# Side-chain swaps in a minibinder against a DUF6129 protein

The target was a bacterial DUF6129 domain-containing protein, possibly one domain of a longer chain.

Target sequence: MITTNQVNAIAAEIEALGVDESTISVLRQQYQSIHFTYCMDDDLPNNTPVIEHKDFNLYLVDGREHCLCLTNDYEAATGIVVAEVIAD

The site combined helical residues (including Glu21, Arg28 and Asp43), a strand from His35 to Met40, a further strand residue at Val61, and loops carrying Pro45, His66 and Leu68 to Leu70. The binder was a helical chain of 92 residues.

Starting binder: QEEYDKLFEKLEESLKKNAGSNPENLKLTFIIFVDYFLDQASPDVLSEVLTKLEKIFKKYEHQFSEKEKESLKSYFKRVKKRKEKRKQRKKQ

Predicted complex (target, then binder):
Amino acid sequence: MITTNQVNAIAAEIEALGVDESTISVLRQQYQSIHFTYCMDDDLPNNTPVIEHKDFNLYLVDGREHCLCLTNDYEAATGIVVAEVIAD
Amino acid sequence: QEEYDKLFEKLEESLKKNAGSNPENLKLTFIIFVDYFLDQASPDVLSEVLTKLEKIFKKYEHQFSEKEKESLKSYFKRVKKRKEKRKQRKKQ
């Protein structure tokens, strides 16, 4: 499970460090129990992000039981997708 | 080498499960696993890993719409470019 405090802290860290692969590497080391995925927001199916920012969105992933799907249930969440947003 | 084999096994298990019940999640599954593979892959095996991923994609290709196929191909291109940049920076 993932907490709202963790998600908010992760969002703040991405704001501070920038949306890039080196930031994802830092997060993976800091939160070893959370699976991080980095992609573009356009790569994802339509879903409601748990964090909306100008430069990125955060989504939760339920990876239990070999079923990888987006979720808004923090207790079911095992991973986070960091989806880069390009304003144009 | 053994870590790559286990990851490919997990990918196919997830694809098999999602293909039956949640086809919208097939694209998400590919993205999550591709991101992990390319983060873990050394530069020397990157081409081989991508070739295996493309073979798996072709196996499930009929379950994607044309729009989804185009989106995944674009994603693969972007990831390849990012890893080539990282490879040039890690030349020591």

All structures and outcomes here came from prediction, and no affinity was measured. Every swap was made in the binder, starting from the best design so far.

## Variant 1

Binding was evaluated for p.Thr29Ile, p.Tyr36Gly and p.Arg86Leu, which together were predicted neither to help nor to hurt. In helix 2, Ile29 settled against target Leu68, which threonine had only grazed, while Gly36 gave up the contact with target His35. In helix 4, Leu86 replaced a salt bridge to target Glu21 with packing. Gains and losses may have cancelled, and the starting design was kept.

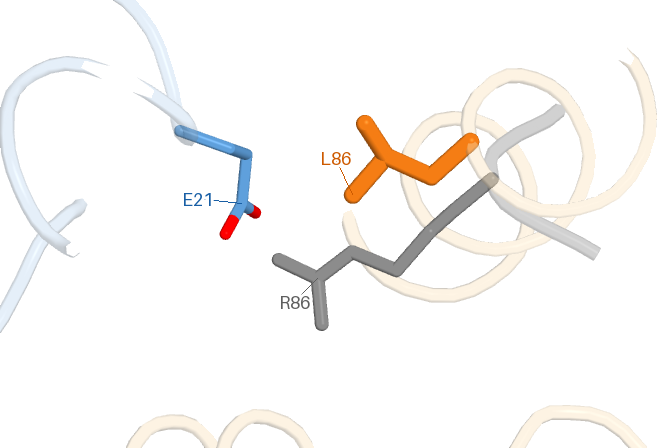
The p.Arg86Leu swap beside target Glu21, with the old side chain gray, the new one orange and target residues blue. Each close-up shows one of several predicted models, with close polar atoms joined by dashes; the text follows the consensus of the predictions, so the two can differ.

## Variant 2

The modelled outcome of p.Ser14Thr, p.Tyr75Phe and p.Arg86Phe was a more stable complex. Thr14, in helix 1, exchanged a hydrogen bond to the backbone of target His66 for packing on Leu68. Phe75, in helix 4, kept its contact with target Asp43 and added Cys39. Phe86 lost the salt bridge but lay across target Glu21, Ser22 and Ser25. Broader nonpolar contact plausibly outweighed the lost polar bonds, though no single swap could be credited. All three were carried forward.

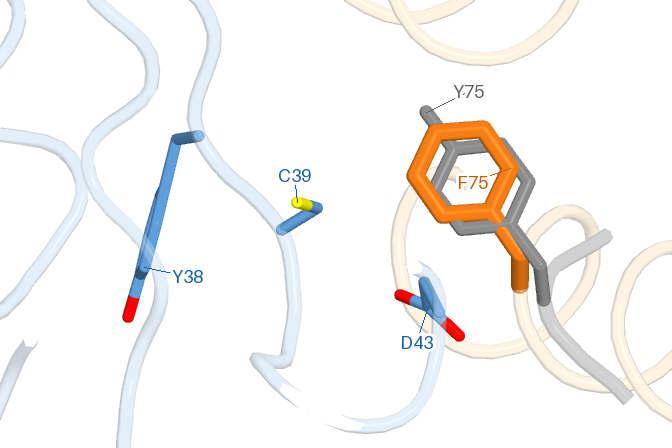
The p.Tyr75Phe swap with target Tyr38, Cys39 and Asp43.

## Variant 3

With p.Arg82Phe, p.Phe86Arg and p.Arg89Leu, the binder's predicted hold loosened sharply. Phe82, in helix 4, still touched target Glu21 and Tyr38, but could form neither arginine's salt bridge to the former nor its hydrogen bond to the latter's backbone. Arg86 regained a bridge to target Glu21 while giving up Ser22 and Ser25. Position 89 made no lasting contact either way. The swaps were dropped.

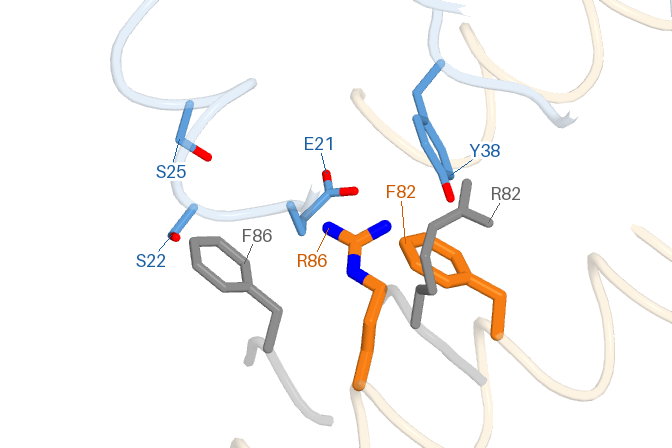
The p.Arg82Phe and p.Phe86Arg swaps with target Glu21, Ser22, Ser25 and Tyr38.

## Variant 4

For p.Asn25Thr, p.Tyr36Asn and p.Arg82Asp, the computed consequence was a large loss in complex formation. Thr25, in helix 2, lost asparagine's contact with target Cys69, while Asn36 hydrogen-bonded to target His35. Asp82 put a negative charge beside target Glu21, probably turning attraction into repulsion. None was kept.

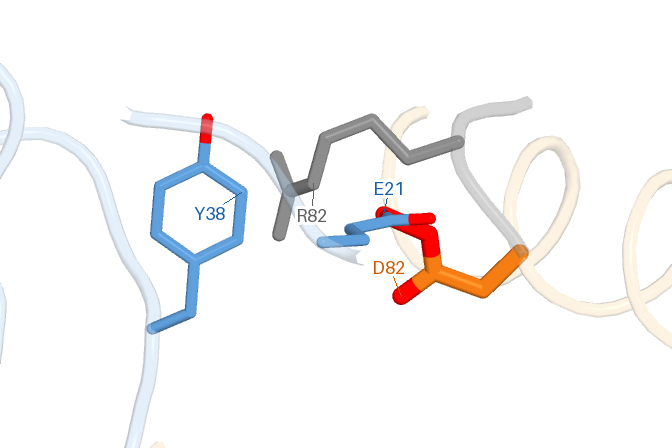
The p.Arg82Asp swap with target Glu21 and Tyr38.

## Variant 5

Compared with the best design so far, p.Lys27Asn, p.Asp35Tyr and p.Phe75Met were predicted to reduce affinity greatly. No reliable binding arrangement emerged, leaving only the old contacts to interpret. Lys27 had hydrogen-bonded to the backbone of target Asp43, and Phe75 had covered target Cys39 and Asp43. Asp35, in helix 2, had paired with target Arg28 and hydrogen-bonded to the Tyr38 backbone, a role that bulky, neutral tyrosine may not fill. The variant was discarded.

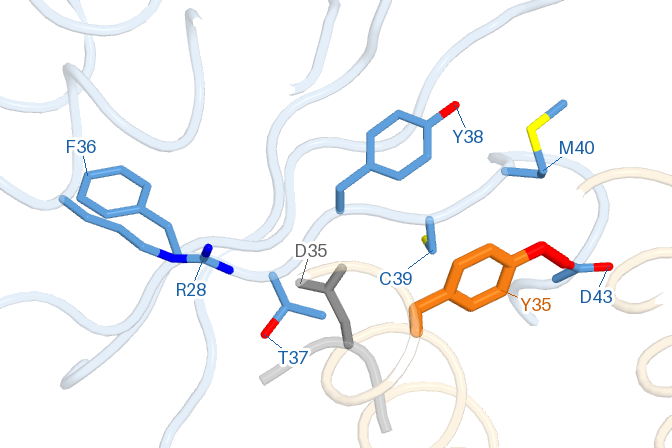
The p.Asp35Tyr swap near target Arg28, Thr37, Tyr38 and Cys39.

## Variant 6

The swaps p.Leu28Phe, p.Ser71Leu and p.Arg82Gly were predicted to hurt binding badly, and the binder could not be placed with confidence. Leu28, in helix 2, had rested on target Cys69 and Leu70, where a ring may have been too large. Ser71 had only brushed target Asp42 and Asp43, and glycine removed the side chain that had reached target Glu21 and Tyr38. The best design so far stood.

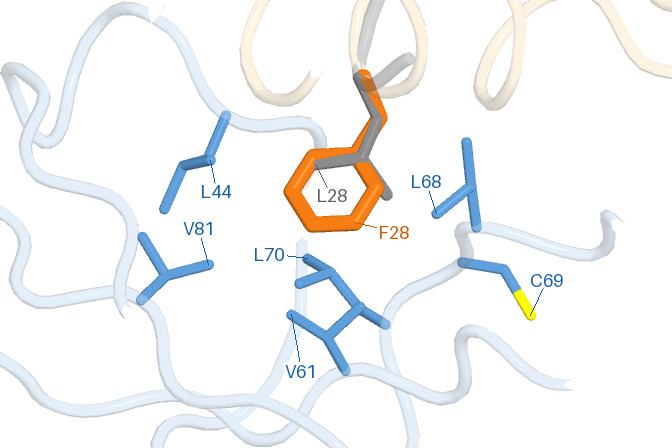
The p.Leu28Phe swap near target Leu44, Val61, Leu68, Cys69 and Leu70.

## Variant 7

The modelled outcome of p.Asp39Tyr, p.Phe75Asn and p.Arg78Tyr was a strongly destabilized complex of uncertain geometry. The tyrosines removed charges that had formed salt bridges, from binder Asp39 to target Arg28 and from binder Arg78 to target Asp43. Asn75 also withdrew the ring from target Cys39. Any of these could have mattered, and all were dropped.

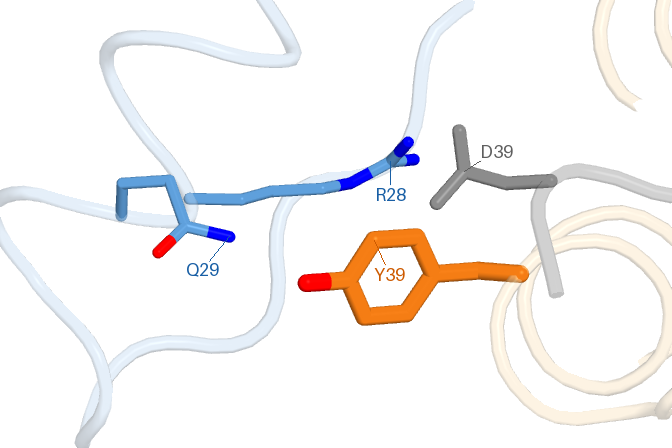
The p.Asp39Tyr swap with target Arg28 and Gln29.

## Variant 8

With p.Lys27Arg, p.Arg82Pro and p.Arg89Leu, the predicted hold became far looser. Arg27 preserved the hydrogen bond to the backbone of target Asp43, and position 89 stayed out of contact. Pro82 lost target Glu21 and Tyr38, and its neighbours Lys83 and Phe86 also shed packing, consistent with proline disturbing helix 4. Nothing was retained.

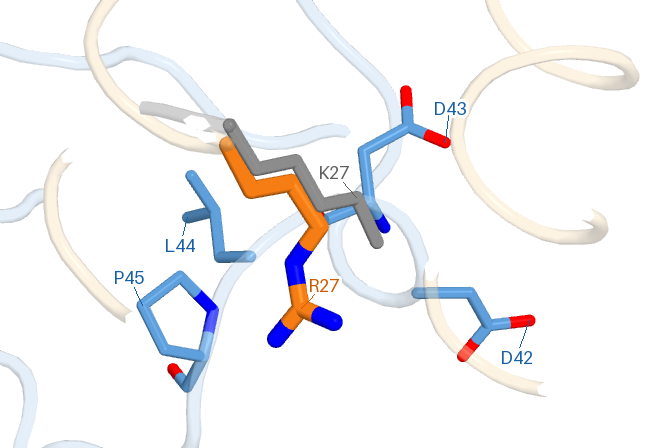
The p.Lys27Arg swap with target Asp42, Asp43, Leu44 and Pro45.

## Variant 9

For p.Leu28Arg, p.Phe33Ala and p.Asp35Asn, the computed consequence was a heavy loss in complex formation, with no dependable model of the interface. Arginine brought charge to the position facing target Cys69 and Leu70, and alanine removed a ring from target Leu68. Asn35 kept aspartate's shape but lacked the charge that had paired with target Arg28. The variant was set aside.

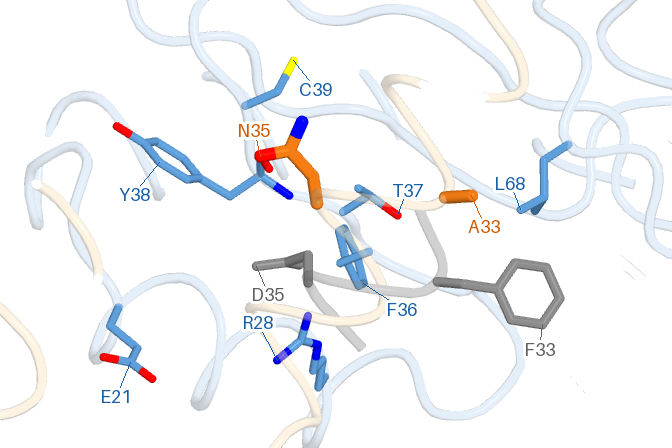
The p.Asp35Asn and p.Phe33Ala swaps near target Arg28, Thr37, Tyr38 and Leu68.

## Variant 10

Relative to the best design so far, p.Thr29Ile, p.Gln40Met and p.Phe86Leu were predicted to reduce affinity. This time Ile29 only grazed target Leu68, which threonine had been contacting, and position 40 remained unengaged. Leu86 lost target Glu21, Ser22 and Ser25, suggesting that leucine covered this surface less well than a flat ring. The swaps were not kept.

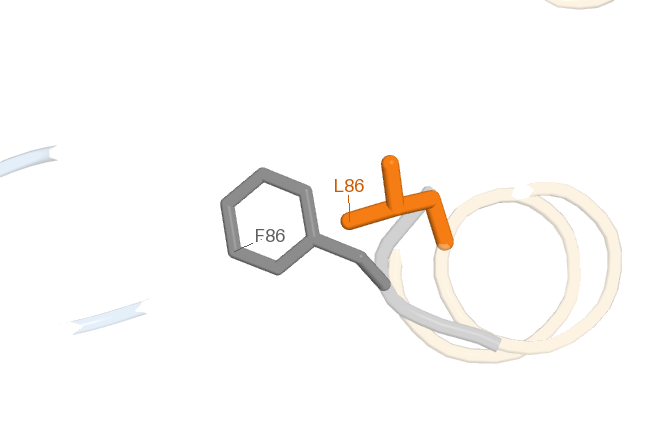
The p.Phe86Leu swap, with the old binder laid onto the new pose and no target residue close enough to be drawn.

## Variant 11

Binding was evaluated for p.Ile32Val, p.Asp44Lys and p.Phe86Leu, which were predicted to hurt it. Val32, in helix 2, retained target Thr37 and Leu68 but, one carbon shorter, no longer reached Val61. Leu86 again made no lasting contact, and binder loop position 44 made none with either charge. Thinner packing was the likely cost, and the variant was dropped.

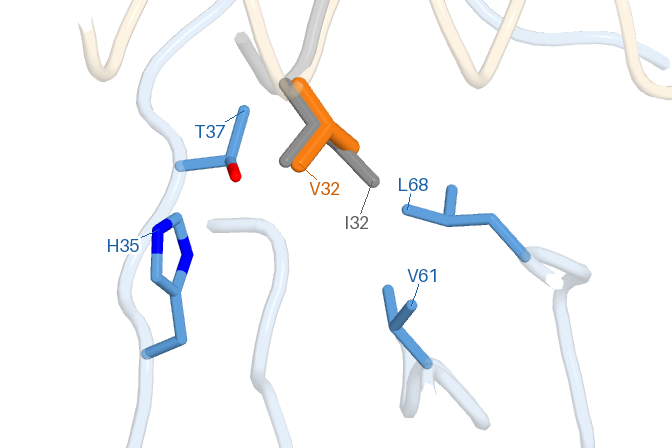
The p.Ile32Val swap with target His35, Thr37, Val61 and Leu68.

## Variant 12

The modelled outcome of p.Gln1Ser, p.Tyr36Gly and p.Lys52Arg was a stabilized complex. Position 1, at the terminus, and position 52, in helix 3, had no persistent target contact before or after. Gly36 simply gave up tyrosine's packing on target His35. The contacts did not explain the gain, and the same glycine had been part of the neutral variant 1. This became the best design so far.

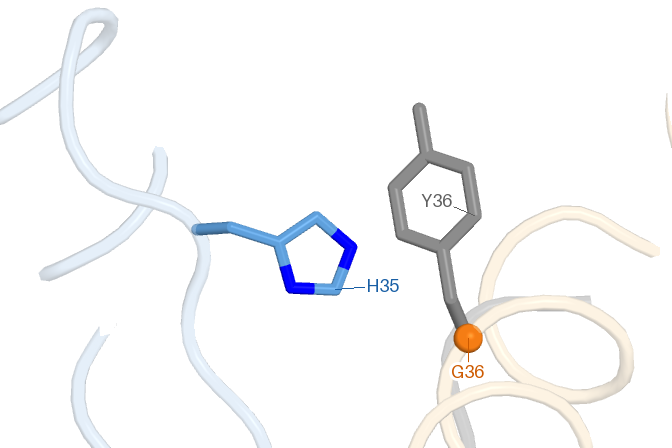
The p.Tyr36Gly swap beside target His35.

## Variant 13

With p.Lys10Glu, p.Lys17Asn and p.Asp35Met, the predicted hold loosened greatly, and the binder shifted on the target. In helix 1, Glu10 lost lysine's contact with target His66, and Asn17 lost a faint touch on target Glu65 and His66. Met35 rested on target Cys39, abandoning the Arg28 salt bridge and the Tyr38 backbone hydrogen bond. Those polar links may have helped position the binder. The swaps were discarded.

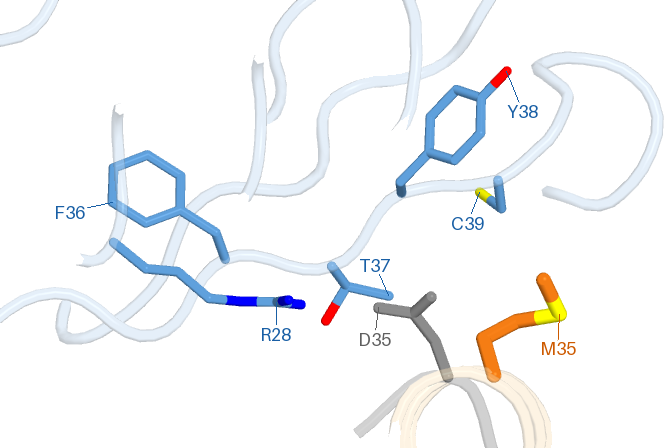
The p.Asp35Met swap near target Arg28, Thr37, Tyr38 and Cys39.

## Variant 14

For p.Leu28Gln, p.Phe75Ile and p.Arg82His, the computed consequence was a large loss in complex formation, and the binder's placement was unresolved. Glutamine made the position facing target Cys69 and Leu70 polar, and isoleucine replaced the ring over target Cys39 and Asp43. Histidine, shorter than arginine and mostly neutral, was probably a poorer partner for target Glu21. None was carried forward.

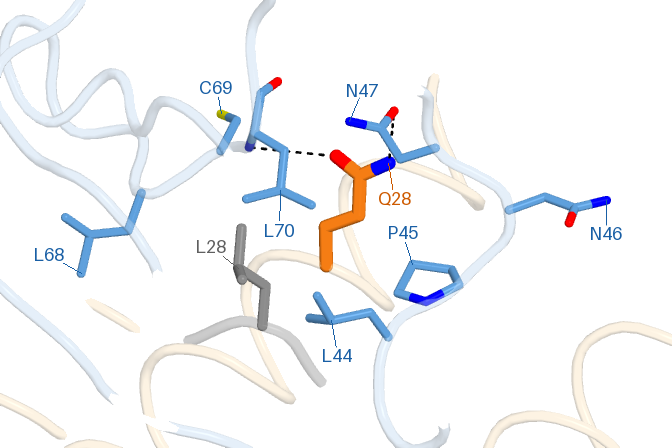
The p.Leu28Gln swap near target Leu44, Pro45, Leu68, Cys69 and Leu70.

## Variant 15

Against the best design so far, p.Thr29Ile, p.Ile32Val and p.Asp39Ala were predicted to reduce affinity steeply. Ile29 matched threonine's contact with target Leu68, but Val32 again fell short of target Val61. Ala39 lost the salt bridge to target Arg28 and scarcely touched it. Binder Lys10, Thr14 and Asn25 also lost contacts with the target loop, suggesting wider loosening. The variant was dropped.

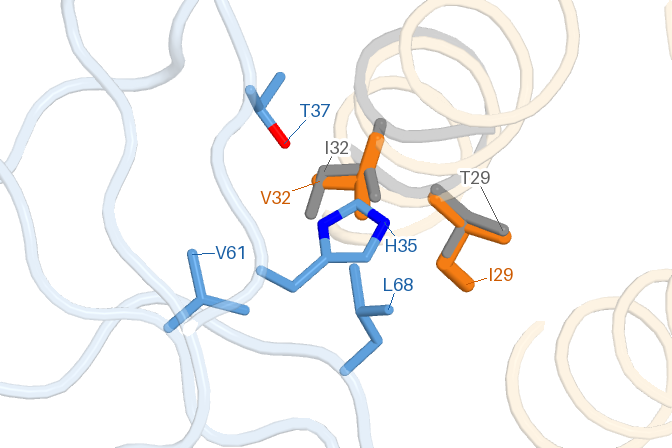
The p.Ile32Val and p.Thr29Ile swaps with target His35, Thr37, Val61 and Leu68.

## Variant 16

The swaps p.Thr14Tyr, p.Ile31Tyr and p.Phe86Tyr were predicted to hurt binding severely, and gave no trustworthy arrangement. Thr14 had fitted against target His66 and Leu68, and Ile31, in helix 2, against target Cys39 and Asp43. Large rings may have crowded both spots, while Tyr86 added a hydroxyl to the ring that had covered target Ser22 and Ser25. None was kept.

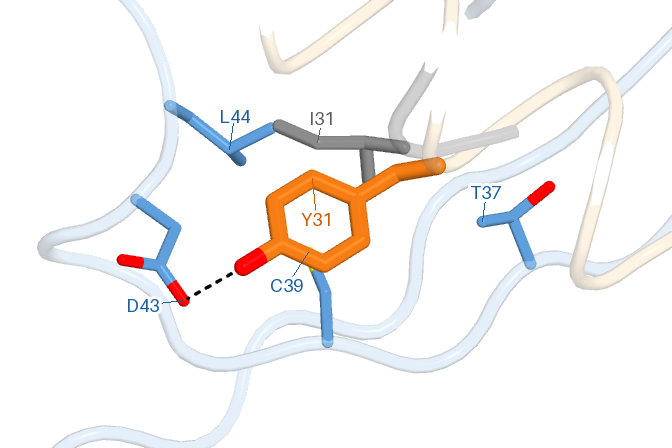
The p.Ile31Tyr swap with target Thr37, Cys39, Asp43 and Leu44.

## Variant 17

The modelled outcome of p.Ile32Val, p.Ser65Thr and p.Phe86Arg was a much less stable complex. Val32 once more missed target Val61, and binder loop position 65 stayed unengaged. Arg86 formed a salt bridge to target Glu21 but lost the ring's packing. As in variant 3, that bridge apparently could not cover the losses, and the swaps were dropped.

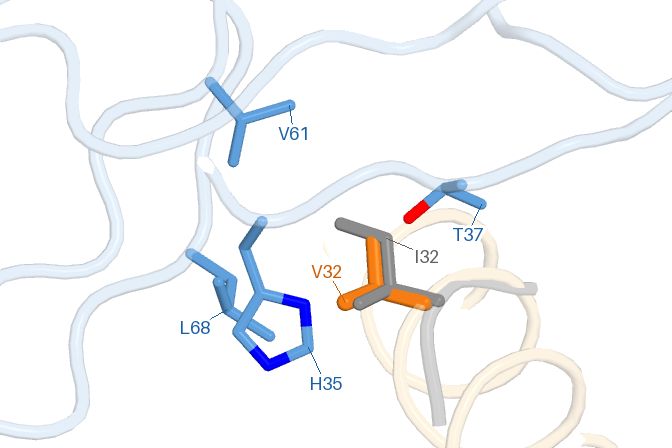
The p.Ile32Val swap among target His35, Thr37, Val61 and Leu68.

## Variant 18

With p.Glu24Phe, p.Thr29Met and p.Ile31Lys, all in helix 2, the predicted hold loosened drastically and no credible binding mode remained. Glu24 had touched target Pro45, and Thr29 target Leu68, and both gave way to larger nonpolar side chains. Lys31 might have paired with target Asp43, but it replaced an isoleucine that also covered target Cys39, where charge may be poorly tolerated. The variant was discarded.

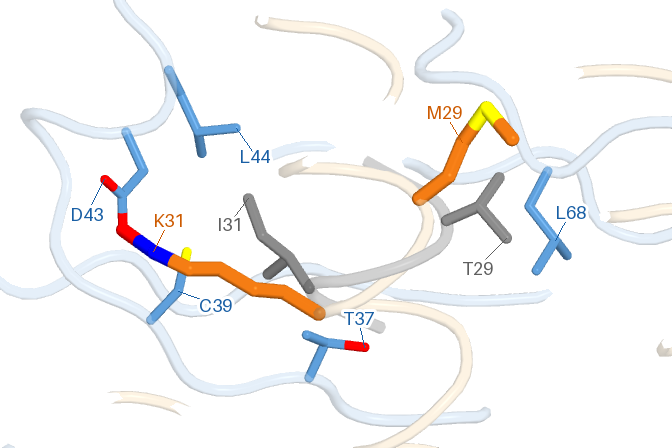
The p.Ile31Lys and p.Thr29Met swaps near target Thr37, Cys39, Asp43 and Leu68.

## The final design

Variant 12 was the best overall, combining p.Ser14Thr, p.Tyr75Phe and p.Arg86Phe with p.Gln1Ser, p.Tyr36Gly and p.Lys52Arg. Its interface was modelled with confidence, and it was predicted to bind far better than the starting design.

Final binder: SEEYDKLFEKLEETLKKNAGSNPENLKLTFIIFVDGFLDQASPDVLSEVLTRLEKIFKKYEHQFSEKEKESLKSFFKRVKKRKEKFKQRKKQ

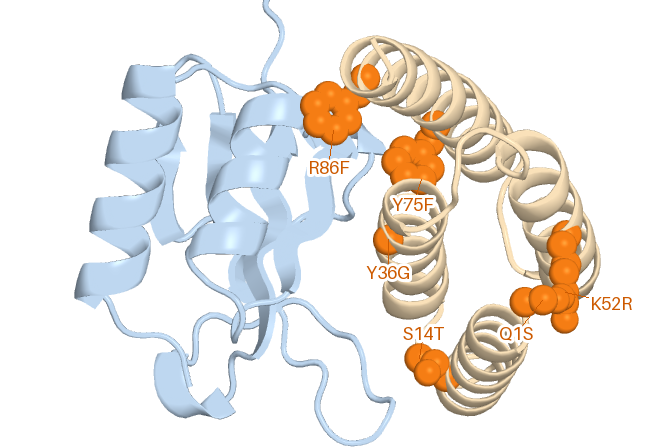
The whole final complex, with the target pale blue, the binder pale orange and side chains that differ from the start as orange spheres.

## What the predictions favored

Because swaps always came in groups, each preference remains an inference. Helix 2 carried the nonpolar core, where the predictions favored medium aliphatic side chains: Leu28 on target Cys69 and Leu70, Ile31 on target Cys39 and Asp43, and Ile32 reaching target Val61. Binder Thr14, Thr29 and Phe33 surrounded target Leu68. In helix 4, phenylalanine was favored at 75, over target Cys39, and at 86, across target Glu21, Ser22 and Ser25.

Around this core, the models favored complementary charges: binder Asp35 and Asp39 facing target Arg28, binder Arg78 facing target Asp43, and binder Arg82 and Lys83 beside target Glu21. Tyrosine at binder position 36 was dispensable.

The predictions argued against neutralizing those aspartates, replacing Arg82, shortening Ile32, giving up either helix 4 phenylalanine, or putting aromatic, polar or charged side chains at binder positions 28 and 31.